User: The target is a CinA family protein from Demequina.

Target sequence: MWRPEPAHVIDLARAGGLTLGSAESLTGGALSATITAVPGASDVWRGAVVAYHADVKRDLLGVPAHVLDEVGAVSPDTALAMAQGTRARLGVDIAVSTTGVAGPRAHDGREVGTVFIGVAGPGIARAQEFTFTGDRGAIVRRSVDAALTVFLSAMGGHTAEAPGIGEQL

Starting minibinder: DEEEIVERVLERLGVDPDDVEFVYPYDFQPDIDGESYIEVILIYKGPDGKRYFRLFKVDEEGNLTLVSRVILD

Predicted structure:
């Protein structure tokens, strides 16, 4: 009930005629793999860029060097720039990014479990910090779930369709 | 009081909890430009057998405003 399923993201994107993609650091492609495990994902999912190292964030996704130098790879500015870069590179309507510290050690001045999720889309440019507990695997799984929720929030703010006859409100 | 907010959304729509596929009271606190907000994301099966997406915004007083509705199938 309170955990998003990848099929929910696919269903809403399909209903809205939207294409999606991801820019993945700490999740290492797990968000994309979670989405593509659902039959019919290719109707809406274009792909992912796994930008694990800072060089890849800069050179492939266009994350500005000064952002990486001044605030680090684990930051809201970097998360947003990753999402914007992937949105442009993949030509998708909405892109979500994940960057954070899965452990076992702190990184970029951030404690283990600190994750930023960015989202870019039409009229959408935001990032949010999450703090997750658990081991490396738990932090990655929770980052994927949070990214799915961010997709639903972003698409909900963008997508408007005529309601069915039975809709109230 | 996330559970209370969820209950109020379901009551307002007349949605049986057993028909809910996904519900999440999302507390968005942006670290980049933008306003903080609380919203409820809901996906449920209606009495007509169709699946619906709803997004409610929650104000500081706990009042609910429907901001998005989509038919999923």
């Amino acid at each position: 009930m309170w955990r998003p399923e990848p099929a929910h993201v696919i269903d809403l994107a399909r209903a809205g005629g939207l294409t999606l993609g991801s820019a993945e650091s700490l999740t290492g492609g797990a968000l994309s793999a979670t989405i593509t495990a659902v039959p019919g994902a290719s109707d809406v999912w274009r792909g992912a860029v796994v930008a694990y190292h800072a060089d890849v964030k800069r050179d492939l996704l266009g994350v500005p060097a000064h952002v990486l130098d001044e605030v680090g790879a684990v930051s809201p500015d970097t998360a947003l720039a990753m999402a914007q870069g992937t949105r442009a590179r993949l030509g998708v309507d909405i892109a979500v990014s994940t960057t954070g510290v899965a452990g076992p050690r702190a990184h970029d001045g951030r404690e283990v479990g600190t994750v930023f999720i960015g989202v870019a889309g039409p009229g959408i440019a935001r990032a949010q910090e999450f703090t997750f507990t658990g081991d490396r695997g738990a932090i990655v799984r929770r980052s994927v779930d949070a990214a799915l929720t961010v997709f639903l929030s972003a698409m909900g703010g963008h997508t408007a369709e005529a309601p069915g006859i039975g809709e109230q409100l | 009081d996330e559970e209370e907010i969820v209950e109020r959304v379901l009551e307002r729509l007349g949605v049986d909890p057993d028909d809910v596929e996904f519900v999440y009271p999302y507390d968005f606190q942006p670290d980049i430009d933008g306003e903080s907000y609380i919203e409820v994301i809901l996906i449920y099966k209606g009495p007509d057998g169709k699946r619906y997406f709803r997004l409610f915004k929650v104000d500081e007083e706990g009042n609910l405003t429907l901001v998005s509705r989509v038919i999923l199938d």

Every structure and binding verdict here comes from computation rather than experiment.

What happens if the binder takes E21P, Y24H, I41L and S68R?

Advisor: The calculation strongly disfavors this step. In the parent, Y24 rests on target T149, I41 on target L152 and S153, and S68 hydrogen-bonds to the backbone of target G156. The variant cannot be placed reliably, so its contacts offer no explanation, though proline may disrupt the first strand.

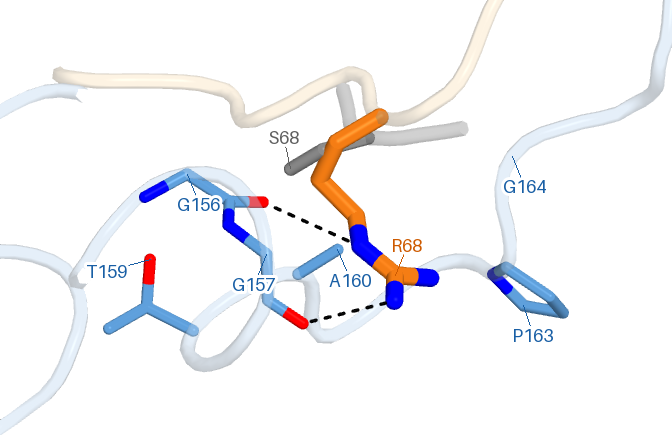
S68R near target G156 and T159, with the old side chain gray, the new one orange and target residues blue. Each close-up shows one of several predicted models, with close polar atoms joined by dashes; only those that persist from model to model count as bonds in the text.

User: What about P25N, D27E and I32N?

Advisor: These are computed to be unfavorable. The binder shifts, and all three positions lose their partners: P25 touched target W2, D27 made a backbone hydrogen bond to Q128, and loop residue I32 lay against P76, D77 and L80. The starting design remains the parent.

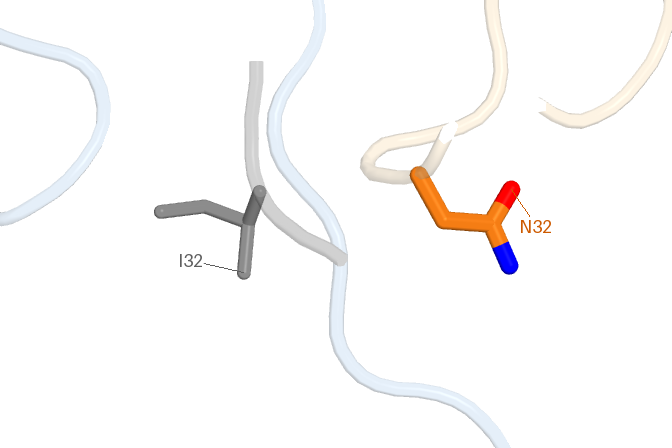
I32N, with the old binder overlaid on the new pose and no target residue close enough to draw.

User: And P17E, V23I, Y26L and F53Y?

Advisor: The calculation favors this set, which becomes the parent. In the third strand, Y53 keeps phenylalanine's contacts with target L12 and G156, adds L152, and hydrogen-bonds to the backbone of L152 and G156. As the pose shifts, E17 and I23 meet target W2, with position 23 leaving M1. L26 stays against target Q128 and F130 without tyrosine's hydrogen bond. The added hydroxyl at 53 plausibly helps, but its effect is not isolated.

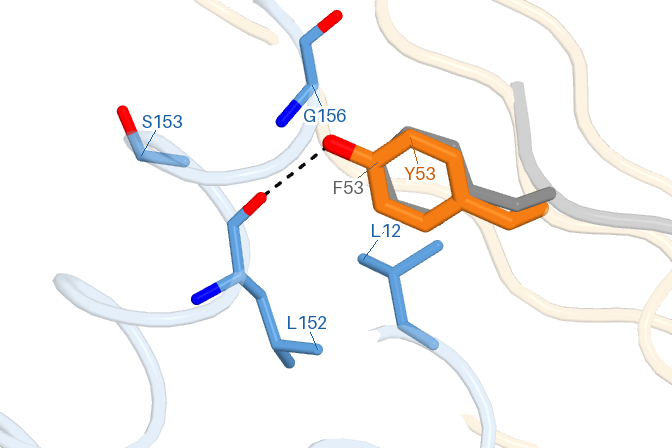
F53Y beside target L12, L152 and G156.

User: How do L13I, I41L, Y53A and R69P fare?

Advisor: They are strongly disfavored by the calculation. A53 retains only target L12, losing the ring's wider coverage and hydrogen bonds, while L41 keeps only target L152. I13 lets go of target L169, and P69 gives up a salt bridge to E167. The pose moves, perhaps because the central nonpolar patch is thinner.

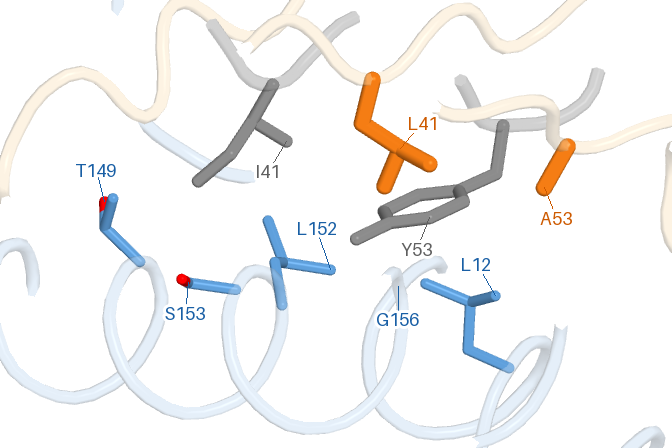
Y53A and I41L near target L12, L152 and S153.

User: What do L13V, F22H and V70K do?

Advisor: The computed result is highly unfavorable. F22, in the first strand, spans target W2, R3, P4, H8 and L152, whereas the more polar histidine reaches only P4 and L152. K70 keeps target L12 but loses T159, and V13 still touches L169. Reduced coverage at 22 is a likely contributor.

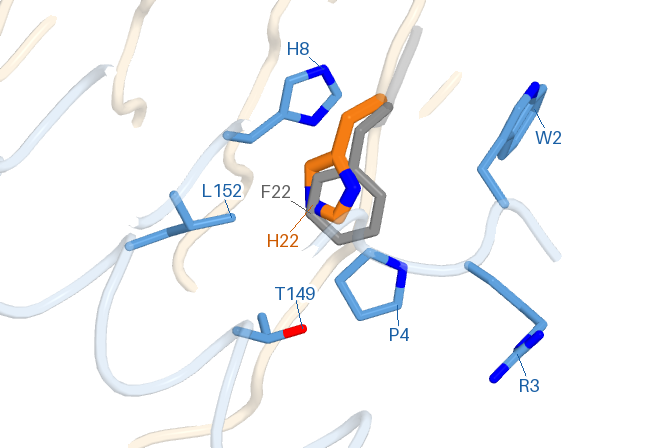
F22H among target W2, P4, H8 and L152.

User: Suppose the parent takes D27N, F28I, I43N and L66Q.

Advisor: That combination is strongly disfavored by the calculation. In the parent, D27 bonds to target Q128, F28 lies on R126, I43 on H8 and L152, and L66 on Q168 and L169. Polar amides at 43 and 66 may suit these packing roles poorly, but the variant's placement is too uncertain to tell.

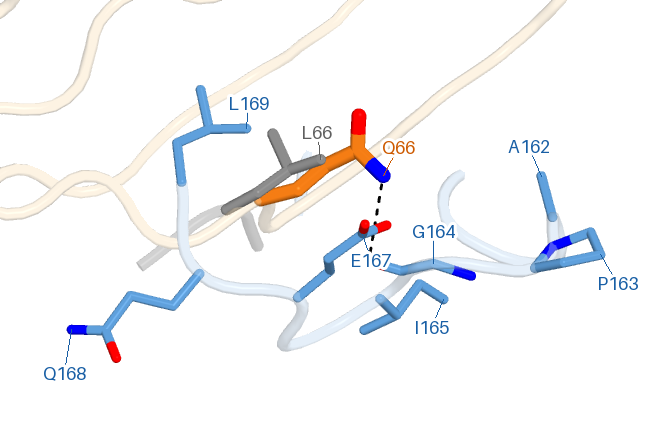
L66Q near target I165, Q168 and L169.

User: What about L13V, E21F, I41N and L66V?

Advisor: This step is computed to be unfavorable. F21 cannot make glutamate's hydrogen bond to target H8, V13 only grazes target L169, and V66 keeps Q168 but loses L169. N41 trades packing against target T149, L152 and S153 for hydrogen bonds to S153, which may be a poor exchange.

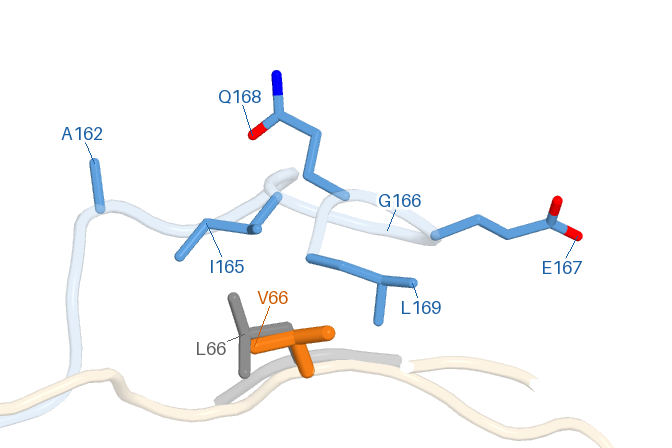
L66V beside target Q168 and L169.

User: And E17D, V20I and L72Y?

Advisor: The calculation disfavors them. Y72, in the last strand, extends its contact from target L12 to D11 and A15. However, the shorter D17 no longer reaches target W2, and I20 touches W2 without valine's backbone hydrogen bond. These loop losses may outweigh the gain.

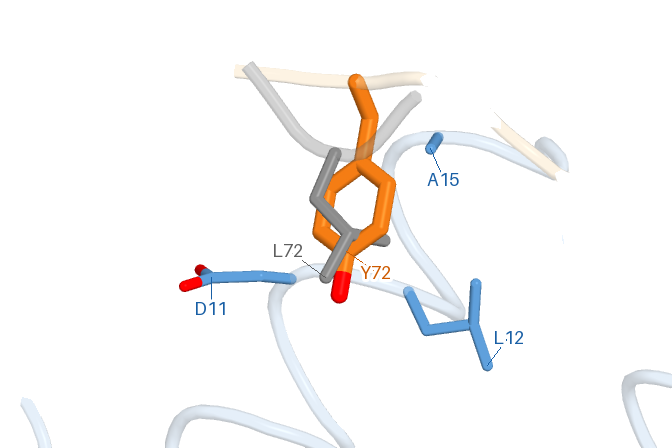
L72Y against target D11, L12 and A15.

User: How about E39M, I41Y, S68N and R69T?

Advisor: Together they are computed to be very unfavorable. M39 loses the hydrogen bond to target S153, N68 the one to G156, and T69 the salt bridge to E167. Y41 still touches target L152 and S153, but the pose shifts and binder I43 and Y53 leave L152, suggesting that the ring crowds them.

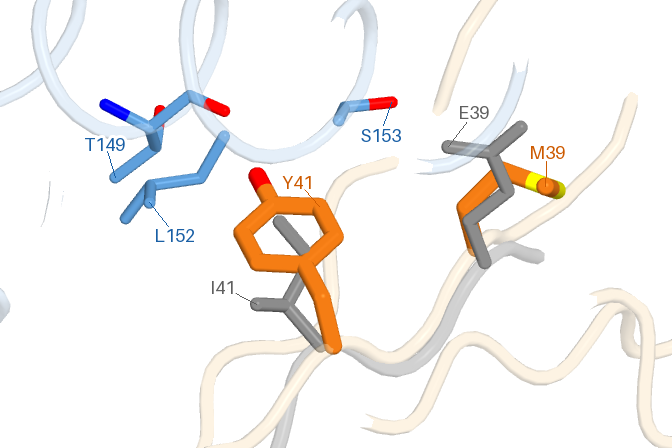
I41Y and E39M near target T149, L152 and S153.

User: What comes of E21Q, Y24E, L26F and Y53L?

Advisor: The calculation weighs heavily against them. Q21 preserves the hydrogen bond to target H8, E24 replaces packing on T149 with a hydrogen bond, and F26 adds T149 and V150. Yet L53, like alanine earlier, holds only target L12. Losing L152 and G156 again suggests that this site needs more than an aliphatic side chain.

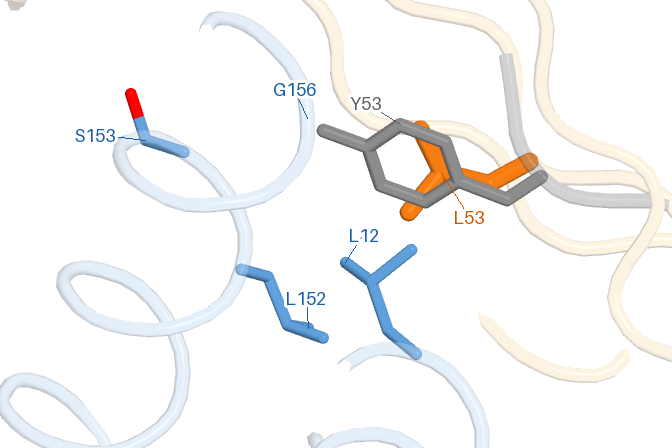
Y53L near target L12, L152 and G156.

User: What about D27P, I32P and L64M?

Advisor: These are favored by the calculation and carry forward into the new parent. L64 had no lasting target contact, but M64 lies against target L169 and pairs with its backbone. Binder R12, T65 and L66 also gain contacts along the target's tail, although L13 leaves it and R69 loses its salt bridge. P27 keeps the backbone bond to target Q128, and position 32 stays off the interface. Better engagement of the tail may explain the gain, though the prolines could also help by stiffening the binder.

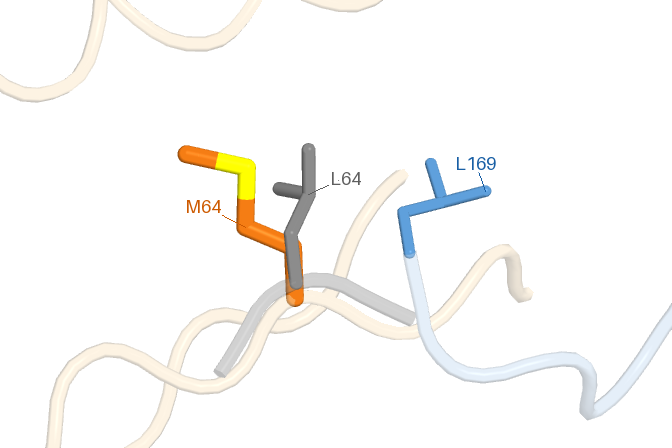
L64M beside target L169.

User: And F28G, I41V, V67L and S68R?

Advisor: This set is computed to be strongly unfavorable. G28 has no side chain to lay on target R126, and R68 touches target G156 without serine's hydrogen bond. V41 keeps target L152 and S153, while L67 brushes more of the tail than valine does. The losses at 28 and 68 are plausible causes.

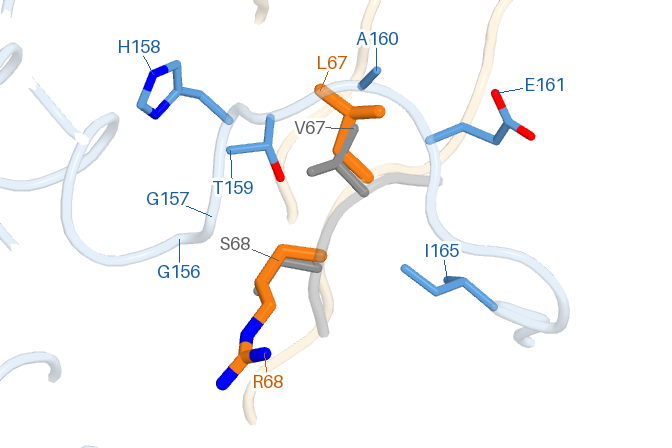
S68R and V67L near target G156, T159 and I165.

User: What happens with F22L, Q29F and I41V?

Advisor: The calculation strongly disfavors the trio. F29 creates contacts with target R126 and Q128, but L22 falls short of target L152, V41 loses L152 and S153, and binder I43 also leaves L152. Smaller side chains seem to uncover this nonpolar spot.

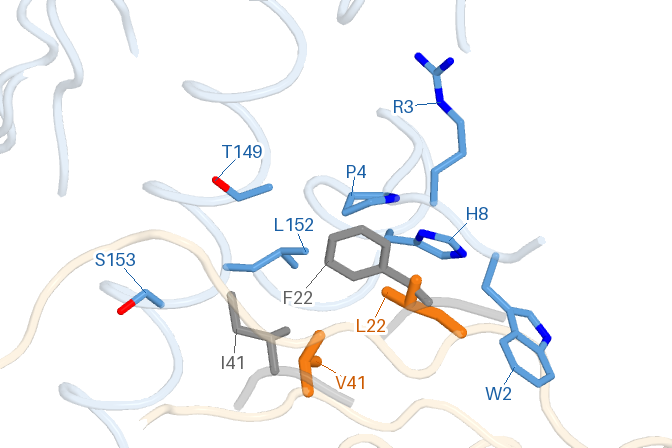
F22L and I41V around target H8, L152 and S153.

User: How do L55T, R69Y and L72M do?

Advisor: They are computed to be unfavorable. Y69 settles against target A162 and P163, and M72 adds H8 and D11 to its contact with L12. Meanwhile, the smaller, polar T55 loses target G156, and binder F22 slips off H8. Gains at the edge apparently fail to offset these losses.

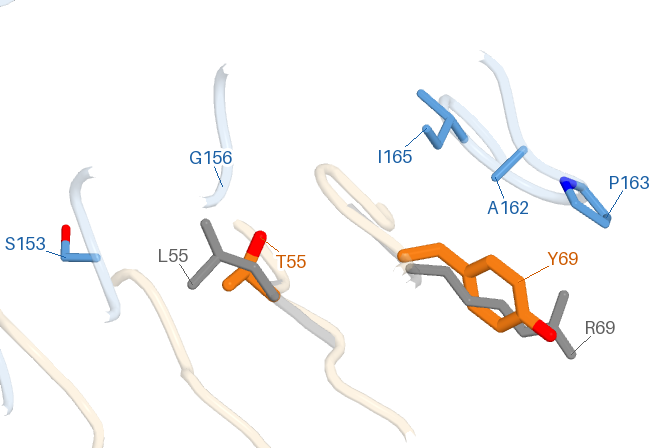
R69Y and L55T near target G156, A162 and P163.

User: What about F22L, F28G and Y44F?

Advisor: This step is disfavored by the calculation. L22 again misses target L152 and G28 loses target R126, while position 44 has no stable target contact with either ring. Binder R12 and E21 also lose hydrogen bonds. Removing the phenylalanines at 22 and 28 probably costs useful packing.

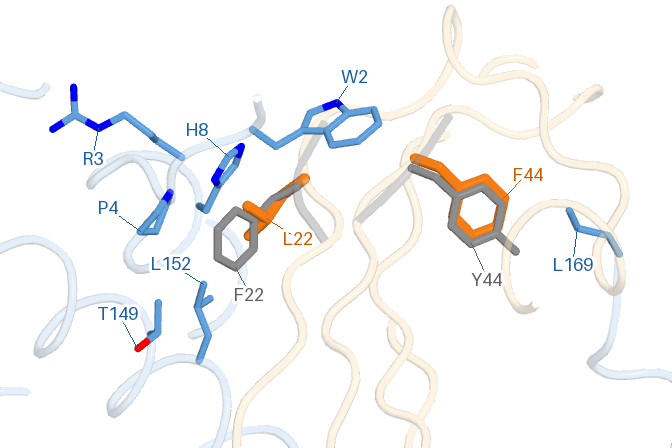
F22L and Y44F, with target W2, H8, L152 and L169.

User: And R12K, E21D and L66Y?

Advisor: The computed outcome is unfavorable. Binder K12 touches target L169 without arginine's hydrogen bond, and the shorter D21 loses its bond to target H8. Y66 meets target P163 and E167 but gives up I165 and the backbone pairing with G166 and E167. Binder M64 also loses its pairing, suggesting a looser hold on the tail.

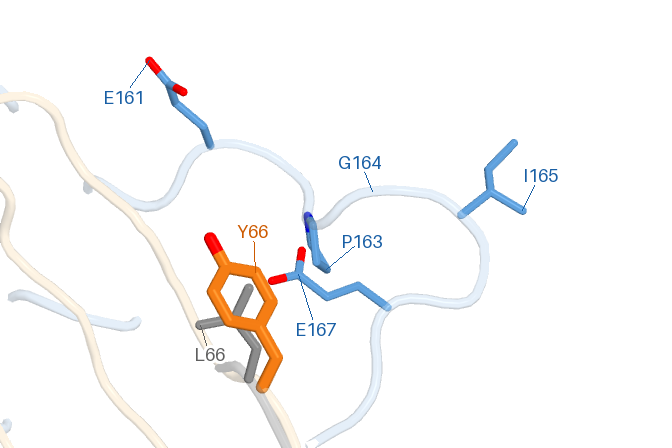
L66Y near target P163, I165 and E167.

User: Which design comes out best, and what does this target want?

Advisor: The best predicted design combines P17E, V23I, Y26L and F53Y with D27P, I32P and L64M, and its interface is modelled with confidence.

Final sequence: DEEEIVERVLERLGVDEDDVEFIYPLPFQPDPDGESYIEVILIYKGPDGKRYYRLFKVDEEGNMTLVSRVILD

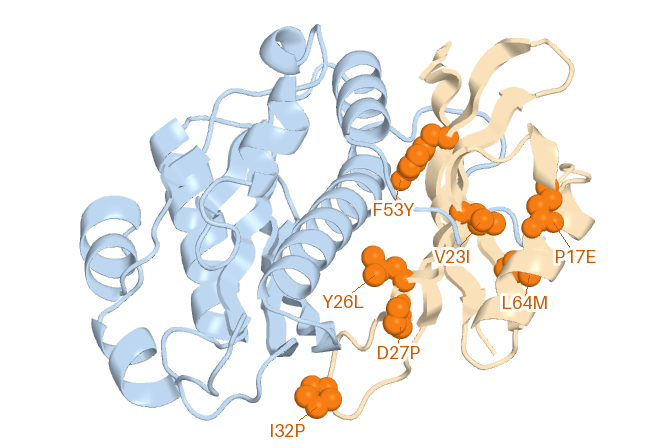
The final complex, with the target pale blue, the binder pale orange and side chains that differ from the start as orange spheres.

Substitutions come in groups, so individual preferences are inferences. The predictions favor nonpolar coverage of target L152 by binder F22, I41, I43 and Y53. Phenylalanine at 22 also spans the target's N-terminal segment, while tyrosine at 53 covers target L12 and G156 and adds a hydrogen bond.

Around that center, the predictions favor binder E17, V20 and I23 against target W2, and L26 and F28 against the strand residues R126, Q128 and F130. Binder R12, M64 and L66 hold the target's tail, partly through backbone pairing. Hydrogen bonds run from binder E21 to target H8, E39 to S153 and S68 to G156.

The calculation disfavors designs that shrink the rings at binder 22, 28 or 53, replace isoleucine at 41, enlarge serine at 68, or add peripheral contacts at the expense of central packing.